The starting design was an 86-residue minibinder set against N-alpha-acetyltransferase 40 from Cytophagales. All structures, and every verdict on whether a change strengthened, weakened or preserved binding, came from computation rather than measurement.

Target sequence: MKANGPMVDIKKLQINDLELVRQLIHLFQTEDEIAQPTYASKERLLELLSNPNFYMIAAFQNGILVGGLTAYILRMYKENIAKVLLYEIEVRQEWRRQGLGTLLINYLIECAQQERAKKILIPVTKTNQNALSFYKAIQGNFTADDSLVSITIT

Starting design: MKKFLEFLEELLKLYAEVKKKDPALFYVPEDFSEEELIKLYGITKEDFEEGKKLAREILKKYGVEDVDEKELKNLIQVYYKKIKNQ

Predicted complex (target, then binder):
């Protein structure tokens, strides 16, 4: 047993957490090596945080923001169920391999259960072996032939 | 005592490393005032002020000088919660 194990807090960010929201948005971009992080307007961020179909979840270790995720609730039209799109998940490189990603996913699973969600959909690049290994370890099921196509709109 | 100082130094070193890359603030689940923290953890106002002074010195050692009073209050809350309430 390690003495004084880390204190981990996980929080769904709300409209009064705008400073933490901005910090997490910054974290996502710096972990993606974006040199000049950008932010949507305050009005857009408040709109997202007021939307019951948008989740921003942050993780803190001993008070320090170490990671988080964003997710969207997709309410389905063939049954009264939902699917959750996990849009972005990140843990600071210095805190990886300590189970923080699993804690974030477990928190999202609890939220999804409350939304009557049947699945969490996770876009991953097939060449990203670290992400694929992580999702496999937490019992993710890979769809064999599905792909995402993008169409640029000008 | 020695273990307490080691935790504080490690905490502030990690905080400083993050703050060099990103805006960073200590997060606290409950926003207690200084007076509330003093009462909650049974410390004197002098101990609280000495703790803030020590934290600034350690942060300066790791290259961080722009920490305000609210941030130091949050640090003290995180620190004492860790070492006193286990």
């Amino acid at each position: 047993m390690k003495a004084n194990g880390p204190m981990v807090d996980i929080k769904k960010l709300q409209i009064n957490d705008l400073e933490l929201v901005r910090q997490l948005i910054h974290l996502f971009q710096t972990e993606d090596e974006i040199a000049q992080p950008t932010y949507a307007s305050k009005e857009r961020l408040l709109e997202l945080l007021s939307n019951p179909n948008f989740y921003m979840i942050a993780a803190f270790q001993n008070g320090i923001l170490v990671g988080g995720l964003t997710a969207y609730i997709l309410r389905m039209y063939k049954e009264n169920i939902a699917k959750v799109l996990l849009y972005e998940i990140e843990v600071r490189q210095e805190w990886r391999r300590q189970g923080l990603g699993t804690l974030l996913i477990n928190y999202l699973i609890e939220c999804a259960q409350q939304e009557r969600a049947k699945k969490i959909l996770i876009p991953v690049t097939k060449t990203n072996q670290n992400a694929l290994s992580f999702y496999k370890a937490i019992q993710g099921n890979f769809t064999a032939d599905d792909s995402l196509v993008s169409i640029t709109i000008t | 005592m020695k273990k307490f100082l080691e935790f504080l130094e490690e905490l502030l070193k990690l905080y400083a490393e993050v703050k060099k890359k990103d805006p960073a603030l200590f997060y606290v689940p409950e926003d207690f005032s200084e007076e509330e923290l003093i009462k909650l953890y049974g410390i004197t106002k002098e101990d609280f002020e000495e703790g803030k002074k020590l934290a600034r010195e350690i942060l300066k050692k790791y290259g961080v000088e722009d920490v305000d009073e609210k941030e130091l209050k949050n640090l003290i809350q995180v620190y004492y919660k860790k070492i006193k309430n286990q």

The binder's first helix lay along target N62, I64, R92 and W95, with binder K21 forming a salt bridge to target E94. The following loop met a target helix at E19, Q23 and H26. From that loop, binder Y27 rested against target D9, K11, L20 and F60 and made a backbone-to-backbone hydrogen bond with target G63. The binder's fourth helix touched target N62 and the target's N-terminal segment, including M7.

## Round 1

A24V and K81R were introduced together. A24, in the binder's loop, had only grazed target Q23, while K81, in helix 4, lay against target M7. Relative to the starting design, the pair was predicted to bind better, and the variant became the working design.

R81 kept the M7 contact and added a salt bridge to target D9, whereas V24 merely brushed target Q23 and R92. Arginine's longer reach toward the carboxylate was a plausible explanation, although neither substitution was tested alone.

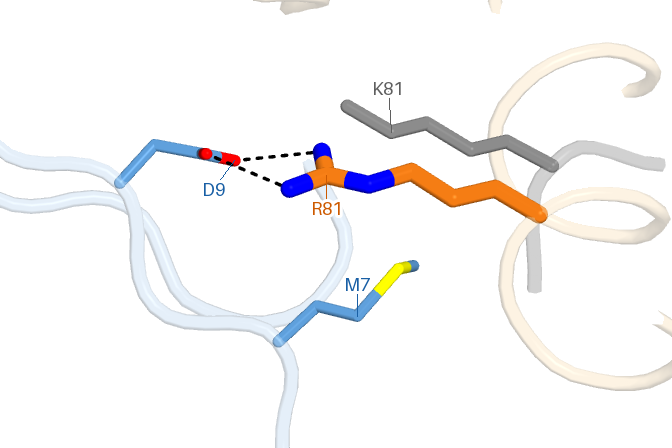
K81R beside target M7 and D9, with the old side chain in gray, the new one in orange and target residues in blue. Throughout, dashed lines are the polar contacts of just the one model drawn; the text counts only contacts that most of the models share.

## Round 2

L14F and Y15D changed neighbors in helix 1 that had packed against target W95 and I64, respectively. Under these substitutions, the interface was predicted to become much weaker, and both were dropped.

The variant could not be placed on the target with confidence. Phenylalanine may have crowded W95, or aspartate may have put a charge against the hydrophobic I64.

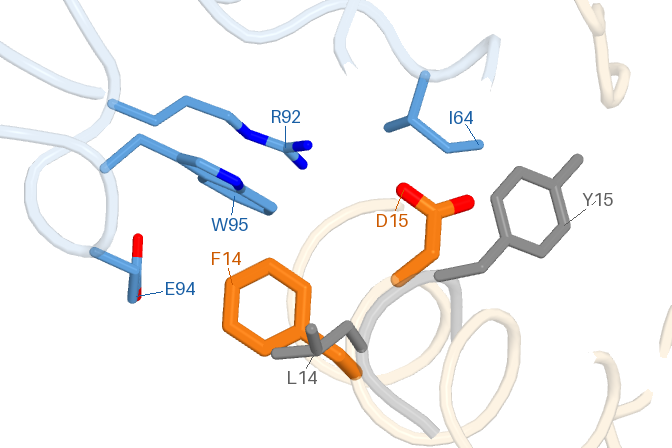
L14F and Y15D with target I64, R92, E94 and W95.

## Round 3

V78N and R81Y both fell in helix 4, where V78 had touched target N62 and R81 had engaged target M7 and D9. Swapping them in was expected to leave a far weaker binder, so the working design stood.

No reliable binding arrangement emerged. Tyrosine could not supply a salt bridge, and asparagine is more polar than valine, so either could have contributed.

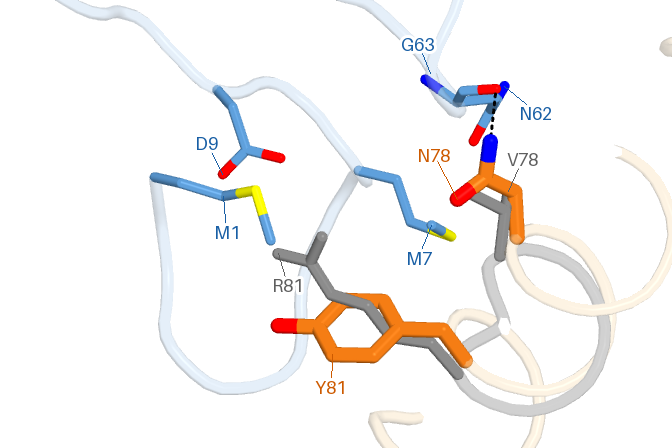
V78N and R81Y with target M1, M7, D9, N62 and G63.

## Round 4

This round combined F7I and L11A in helix 1 with P23A and Y27L in the loop. F7 had contacted target N62, L11 target N62 and I64, and P23 target H26. Y27 had touched target K11, L20 and F60 and bonded to the G63 backbone. Compared with the working design, the variant was predicted to bind far worse and was discarded.

Its position on the target was uncertain. Every replacement was smaller than the original, suggesting a broad loss of packing that could not be assigned to one site.

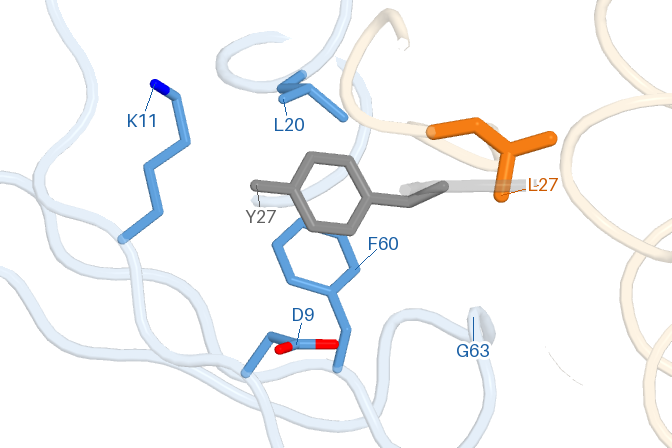
Y27L, with the variant laid onto the earlier design's pose, beside target D9, K11, L20, F60 and G63.

## Round 5

The substitutions were D22N, P23G, R81Y and Q86R. In the loop, D22 had hydrogen-bonded to target H26 and T30 and paired with target R92, while P23 lay on target H26. R81 had contacted target M7 and D9, and the terminal Q86 had skimmed target K2. With these changes, the modelled interface became much weaker, and none was kept.

Again, no dependable pose was found. Glycine may have loosened the loop, and the charges behind the salt bridges were gone, but the causes could not be separated.

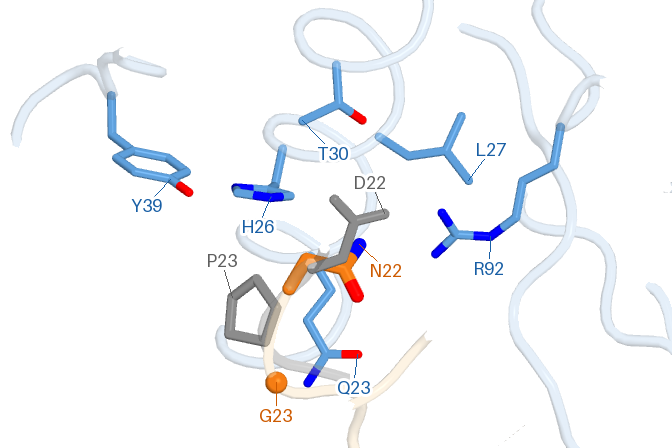
D22N and P23G with target Q23, H26, L27, T30, Y39 and R92.

## Round 6

K3E reversed a charge near the start of helix 1, at a position with no persistent target contact. Swapping it in was predicted to give a stronger binder, and it joined the working design.

E3 made no lasting contact either, so the contacts did not explain the gain. Longer-range electrostatics, or the general benefit of an acidic residue at a helix N-terminus, may have played a part.

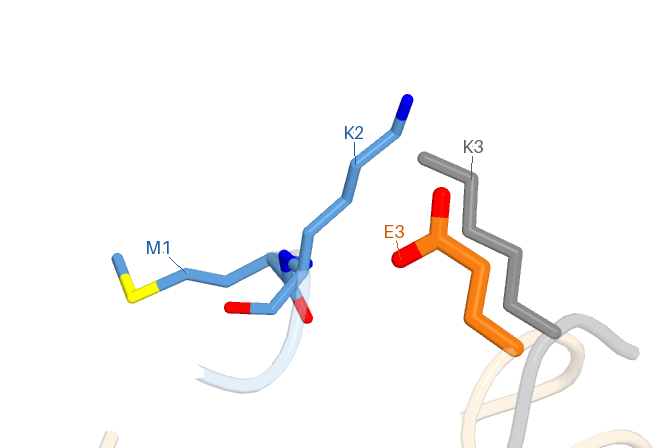
K3E with target M1 and K2.

## Round 7

L11N, in helix 1, was paired with F26P, in the loop. L11 had rested on target I64, and F26 on target G63. Relative to the working design, the pair was predicted to bind better, and both were carried forward.

N11 hydrogen-bonded to the backbone of target N62, while P26 only grazed G63. Binder V18 gained target I64, D22 packed against target T30, and Y27 reached target D9. Binder P29 lost target D9, and K82 lost a bond to the target N4 backbone. An amide suited to an exposed backbone, a stiffer loop, or both could have accounted for the improvement.

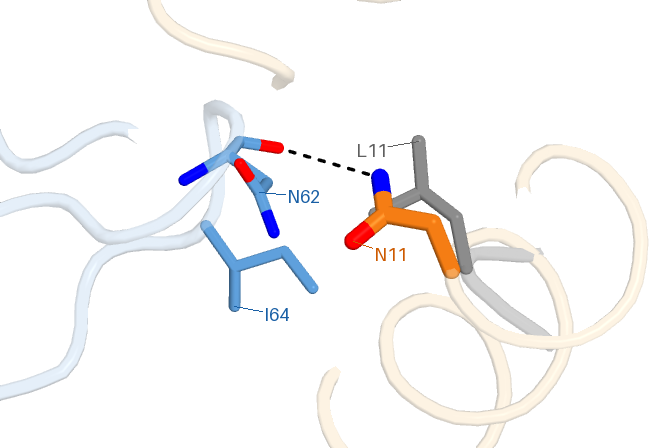
L11N with target N62 and I64.

## Round 8

F4M altered a helix 1 residue with no steady target contact, and D22A removed the loop carboxylate that had engaged target H26, T30 and R92. Under the pair, the computed interface was neither appreciably stronger nor weaker, and the working design was unchanged.

M4 stayed off the target, and A22 only brushed target H26 and R92. A like-charge approach between binder K21 and target R92 also disappeared. That relief may have offset the lost bonds, or those bonds may have added little over hydrogen bonding to water.

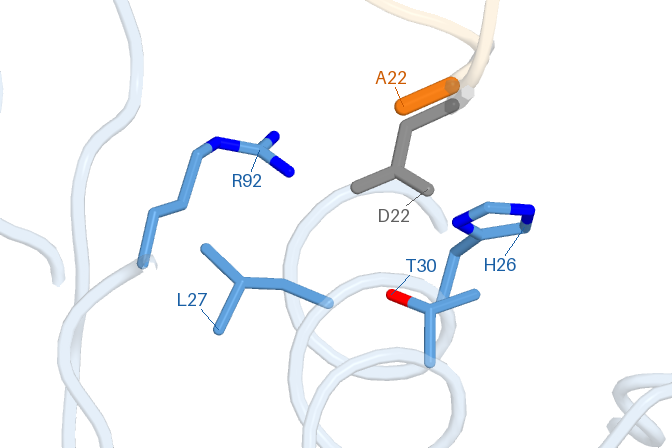
D22A with target H26, L27, T30 and R92.

## Round 9

L54K, in helix 3, and E71D, in helix 4, replaced residues that had no regular contact with the target. Swapping them in was expected to leave a much weaker binder, and neither was retained.

The new side chains also stayed clear of the target. Elsewhere, binder Y27 and V78 lost packing on target G63 and K82 lost target M7, although the L25 backbone gained a bond to target Q23. The effect was probably indirect, since lysine in place of leucine can disturb a hydrophobic core and aspartate favors helices less than glutamate.

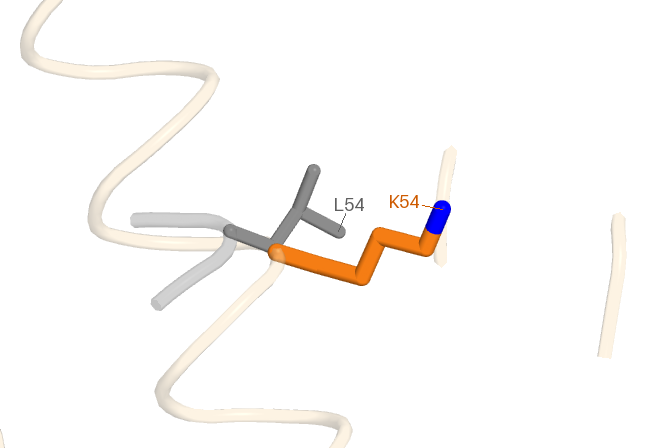
L54K, with no target residue close enough to be drawn.

## Round 10

N11L restored leucine in helix 1, and R81Y changed helix 4. N11 had bonded to the target N62 backbone, and R81 had contacted target M7 and D9. Against the working design, the variant was predicted to bind worse and was set aside.

L11 still lay against N62 and Y81 against M7, but the hydrogen bond and salt bridge were gone. Binder V78 shifted from target G63 to M7, K82 lost M7, and P29 regained target D9. Packing apparently did not replace the polar interactions, though their separate contributions remained unknown.

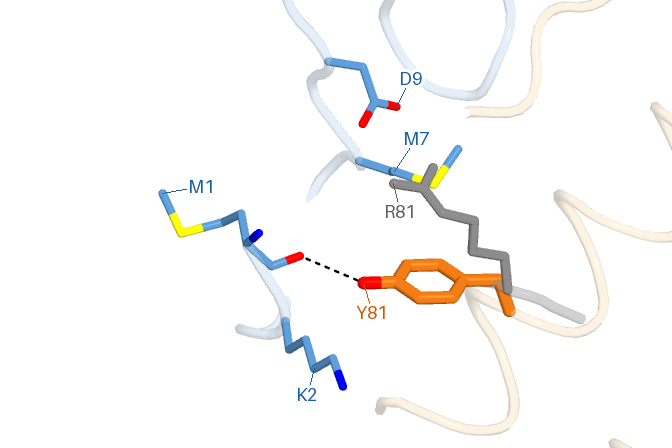
R81Y with target M1, K2, M7 and D9.

## Round 11

V18M was combined with R81K. V18, in helix 1, had nestled among target I64, R92 and W95, and R81 had spanned target M7 and D9. Under these substitutions, the interface was predicted to weaken sharply, and both were rejected.

The variant had no convincing placement. Because lysine at position 81 had been compatible with the starting pose, suspicion fell partly on methionine, which may have been too long for the space valine occupied.

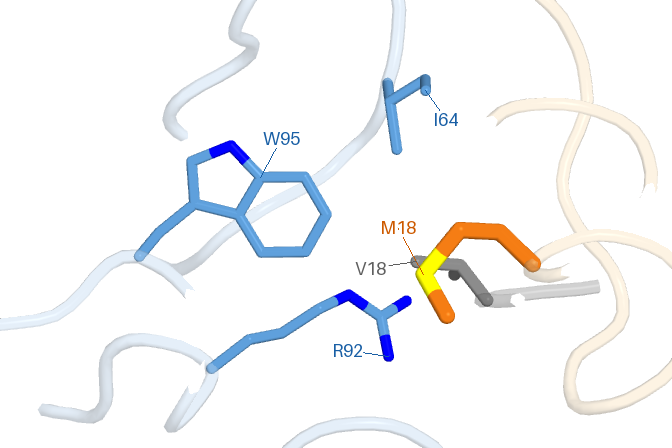
V18M with target I64, R92 and W95.

## Round 12

F7Y added a hydroxyl to the helix 1 ring that lay on target N62, and R81Q neutralized the residue contacting target M7 and D9. Swapping in the pair was predicted to leave a far weaker binder, and the working design was retained.

Y7 hydrogen-bonded to N62, but Q81 made no steady target contact. Losing both M7 and D9 was a likely cost, and the new bond did not establish that tyrosine itself was helpful.

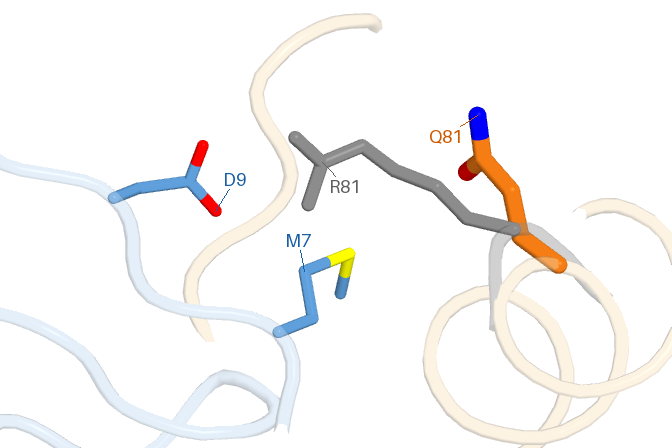
R81Q with target M7 and D9.

## Round 13

N85Q lengthened a side chain at the end of helix 4 that had lightly touched target A3 and M7. Relative to the working design, it was predicted to bind about the same and was not adopted.

Q85 bonded to the target G5 backbone and packed against M7, while binder K82 lost its M7 contact. The result looked like an exchange between neighbors with little net benefit.

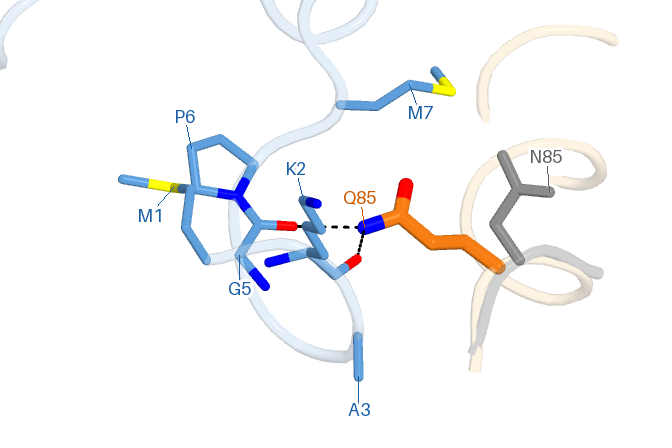
N85Q with target M1, K2, A3, G5, P6 and M7.

## Round 14

Y27W and K82R enlarged residues in the loop and helix 4. Y27 had contacted target D9, K11, L20, F60 and G63, while K82 had touched target M7 and bonded to the G5 backbone. With the pair, the modelled interface became weaker, and neither was kept.

W27 preserved most of tyrosine's contacts, including the backbone bond, but no longer packed on G63. R82 gave up G5 and M7 for target N4. Either larger side chain may have fitted less well.

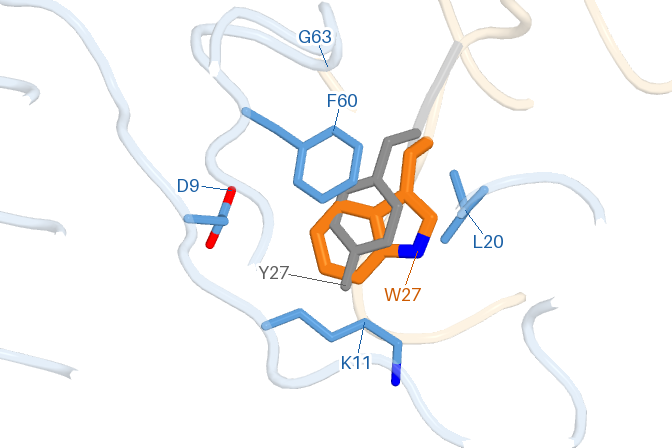
Y27W with target D9, K11, L20, F60 and G63.

## Round 15

F4M and D22A returned alongside L14K, in helix 1, and F48I, in helix 3. F4 and F48 had made no steady target contact, L14 had lain on target W95, and D22 had engaged target H26, T30 and R92. Swapping in all four was expected to give a stronger binder, and the variant became the working design.

K14 still packed on W95, M4 and I48 stayed off the target, and A22 only skimmed H26 and R92. Binder K21 again lost its close approach to target R92, while V18 lost target I64 and V78 lost target G63. Since F4M and D22A had been about neutral in round 8, the gain pointed to L14K, F48I or their interplay with that pair. Lysine can lay its aliphatic stem and positive charge against a tryptophan ring, but that explanation was not tested separately.

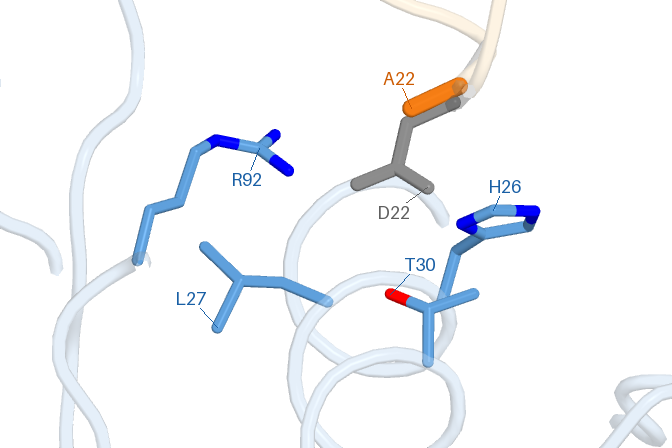
D22A with target H26, L27, T30 and R92.

## Round 16

F7Y was paired with V24S. F7, in helix 1, had rested on target N62, and V24, in the loop, had brushed target Q23 and R92. Relative to the working design, the variant was predicted to bind far worse and was dropped.

It yielded no trustworthy pose. Both variants containing F7Y had fared poorly, which hinted that the hydroxyl was unwelcome, although each carried another substitution.

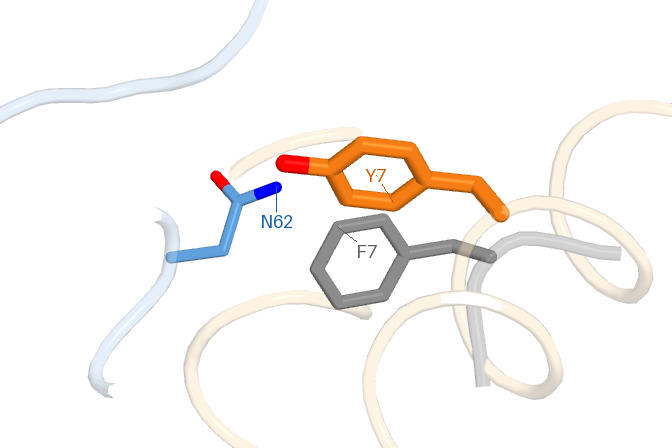
F7Y, with the variant laid onto the earlier design's pose, beside target N62.

## The final design and the target's preferences

The best design was that of round 15, carrying K3E, F4M, L11N, L14K, D22A, A24V, F26P, F48I and K81R. It was predicted to bind far better than the starting design, with a confidently modelled interface.

Final design: MKEMLEFLEENLKKYAEVKKKAPVLPYVPEDFSEEELIKLYGITKEDIEEGKKLAREILKKYGVEDVDEKELKNLIQVYYRKIKNQ

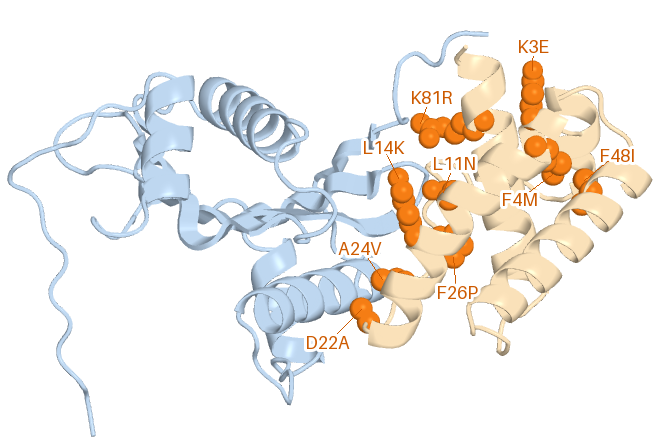
The whole final complex, with the target in pale blue, the binder in pale orange and side chains that differ from the start as orange spheres.

The predictions favored a binder that surrounded the target's N62–I64 turn, with phenylalanine at binder position 7 and valine at 78 against N62, asparagine at 11 bonding to its backbone, and tyrosine at 15 on I64. Binder Y27 covered the adjoining patch of target D9, K11, L20 and F60 and bonded to the G63 backbone. At target W95, the favored design used lysine at 14 and a compact valine at 18, with binder K21 paired to nearby target E94. Arginine at 81 suited target M7 and D9, supported by lysine at 82 on target G5 and M7. Proline at 23 lay against target H26 and leucine at 25 against target E19, whereas the carboxylate at 22 appeared dispensable. Glutamate at 3 was favored despite making no steady contact.

The predictions disfavored variants that replaced R81, changed F7 or Y27, put bulkier hydrophobic residues at 14 or 18, introduced polar residues at 54 or 78, or placed aspartate at 15. Because these substitutions all came in combinations, they were cautions rather than proven individual penalties.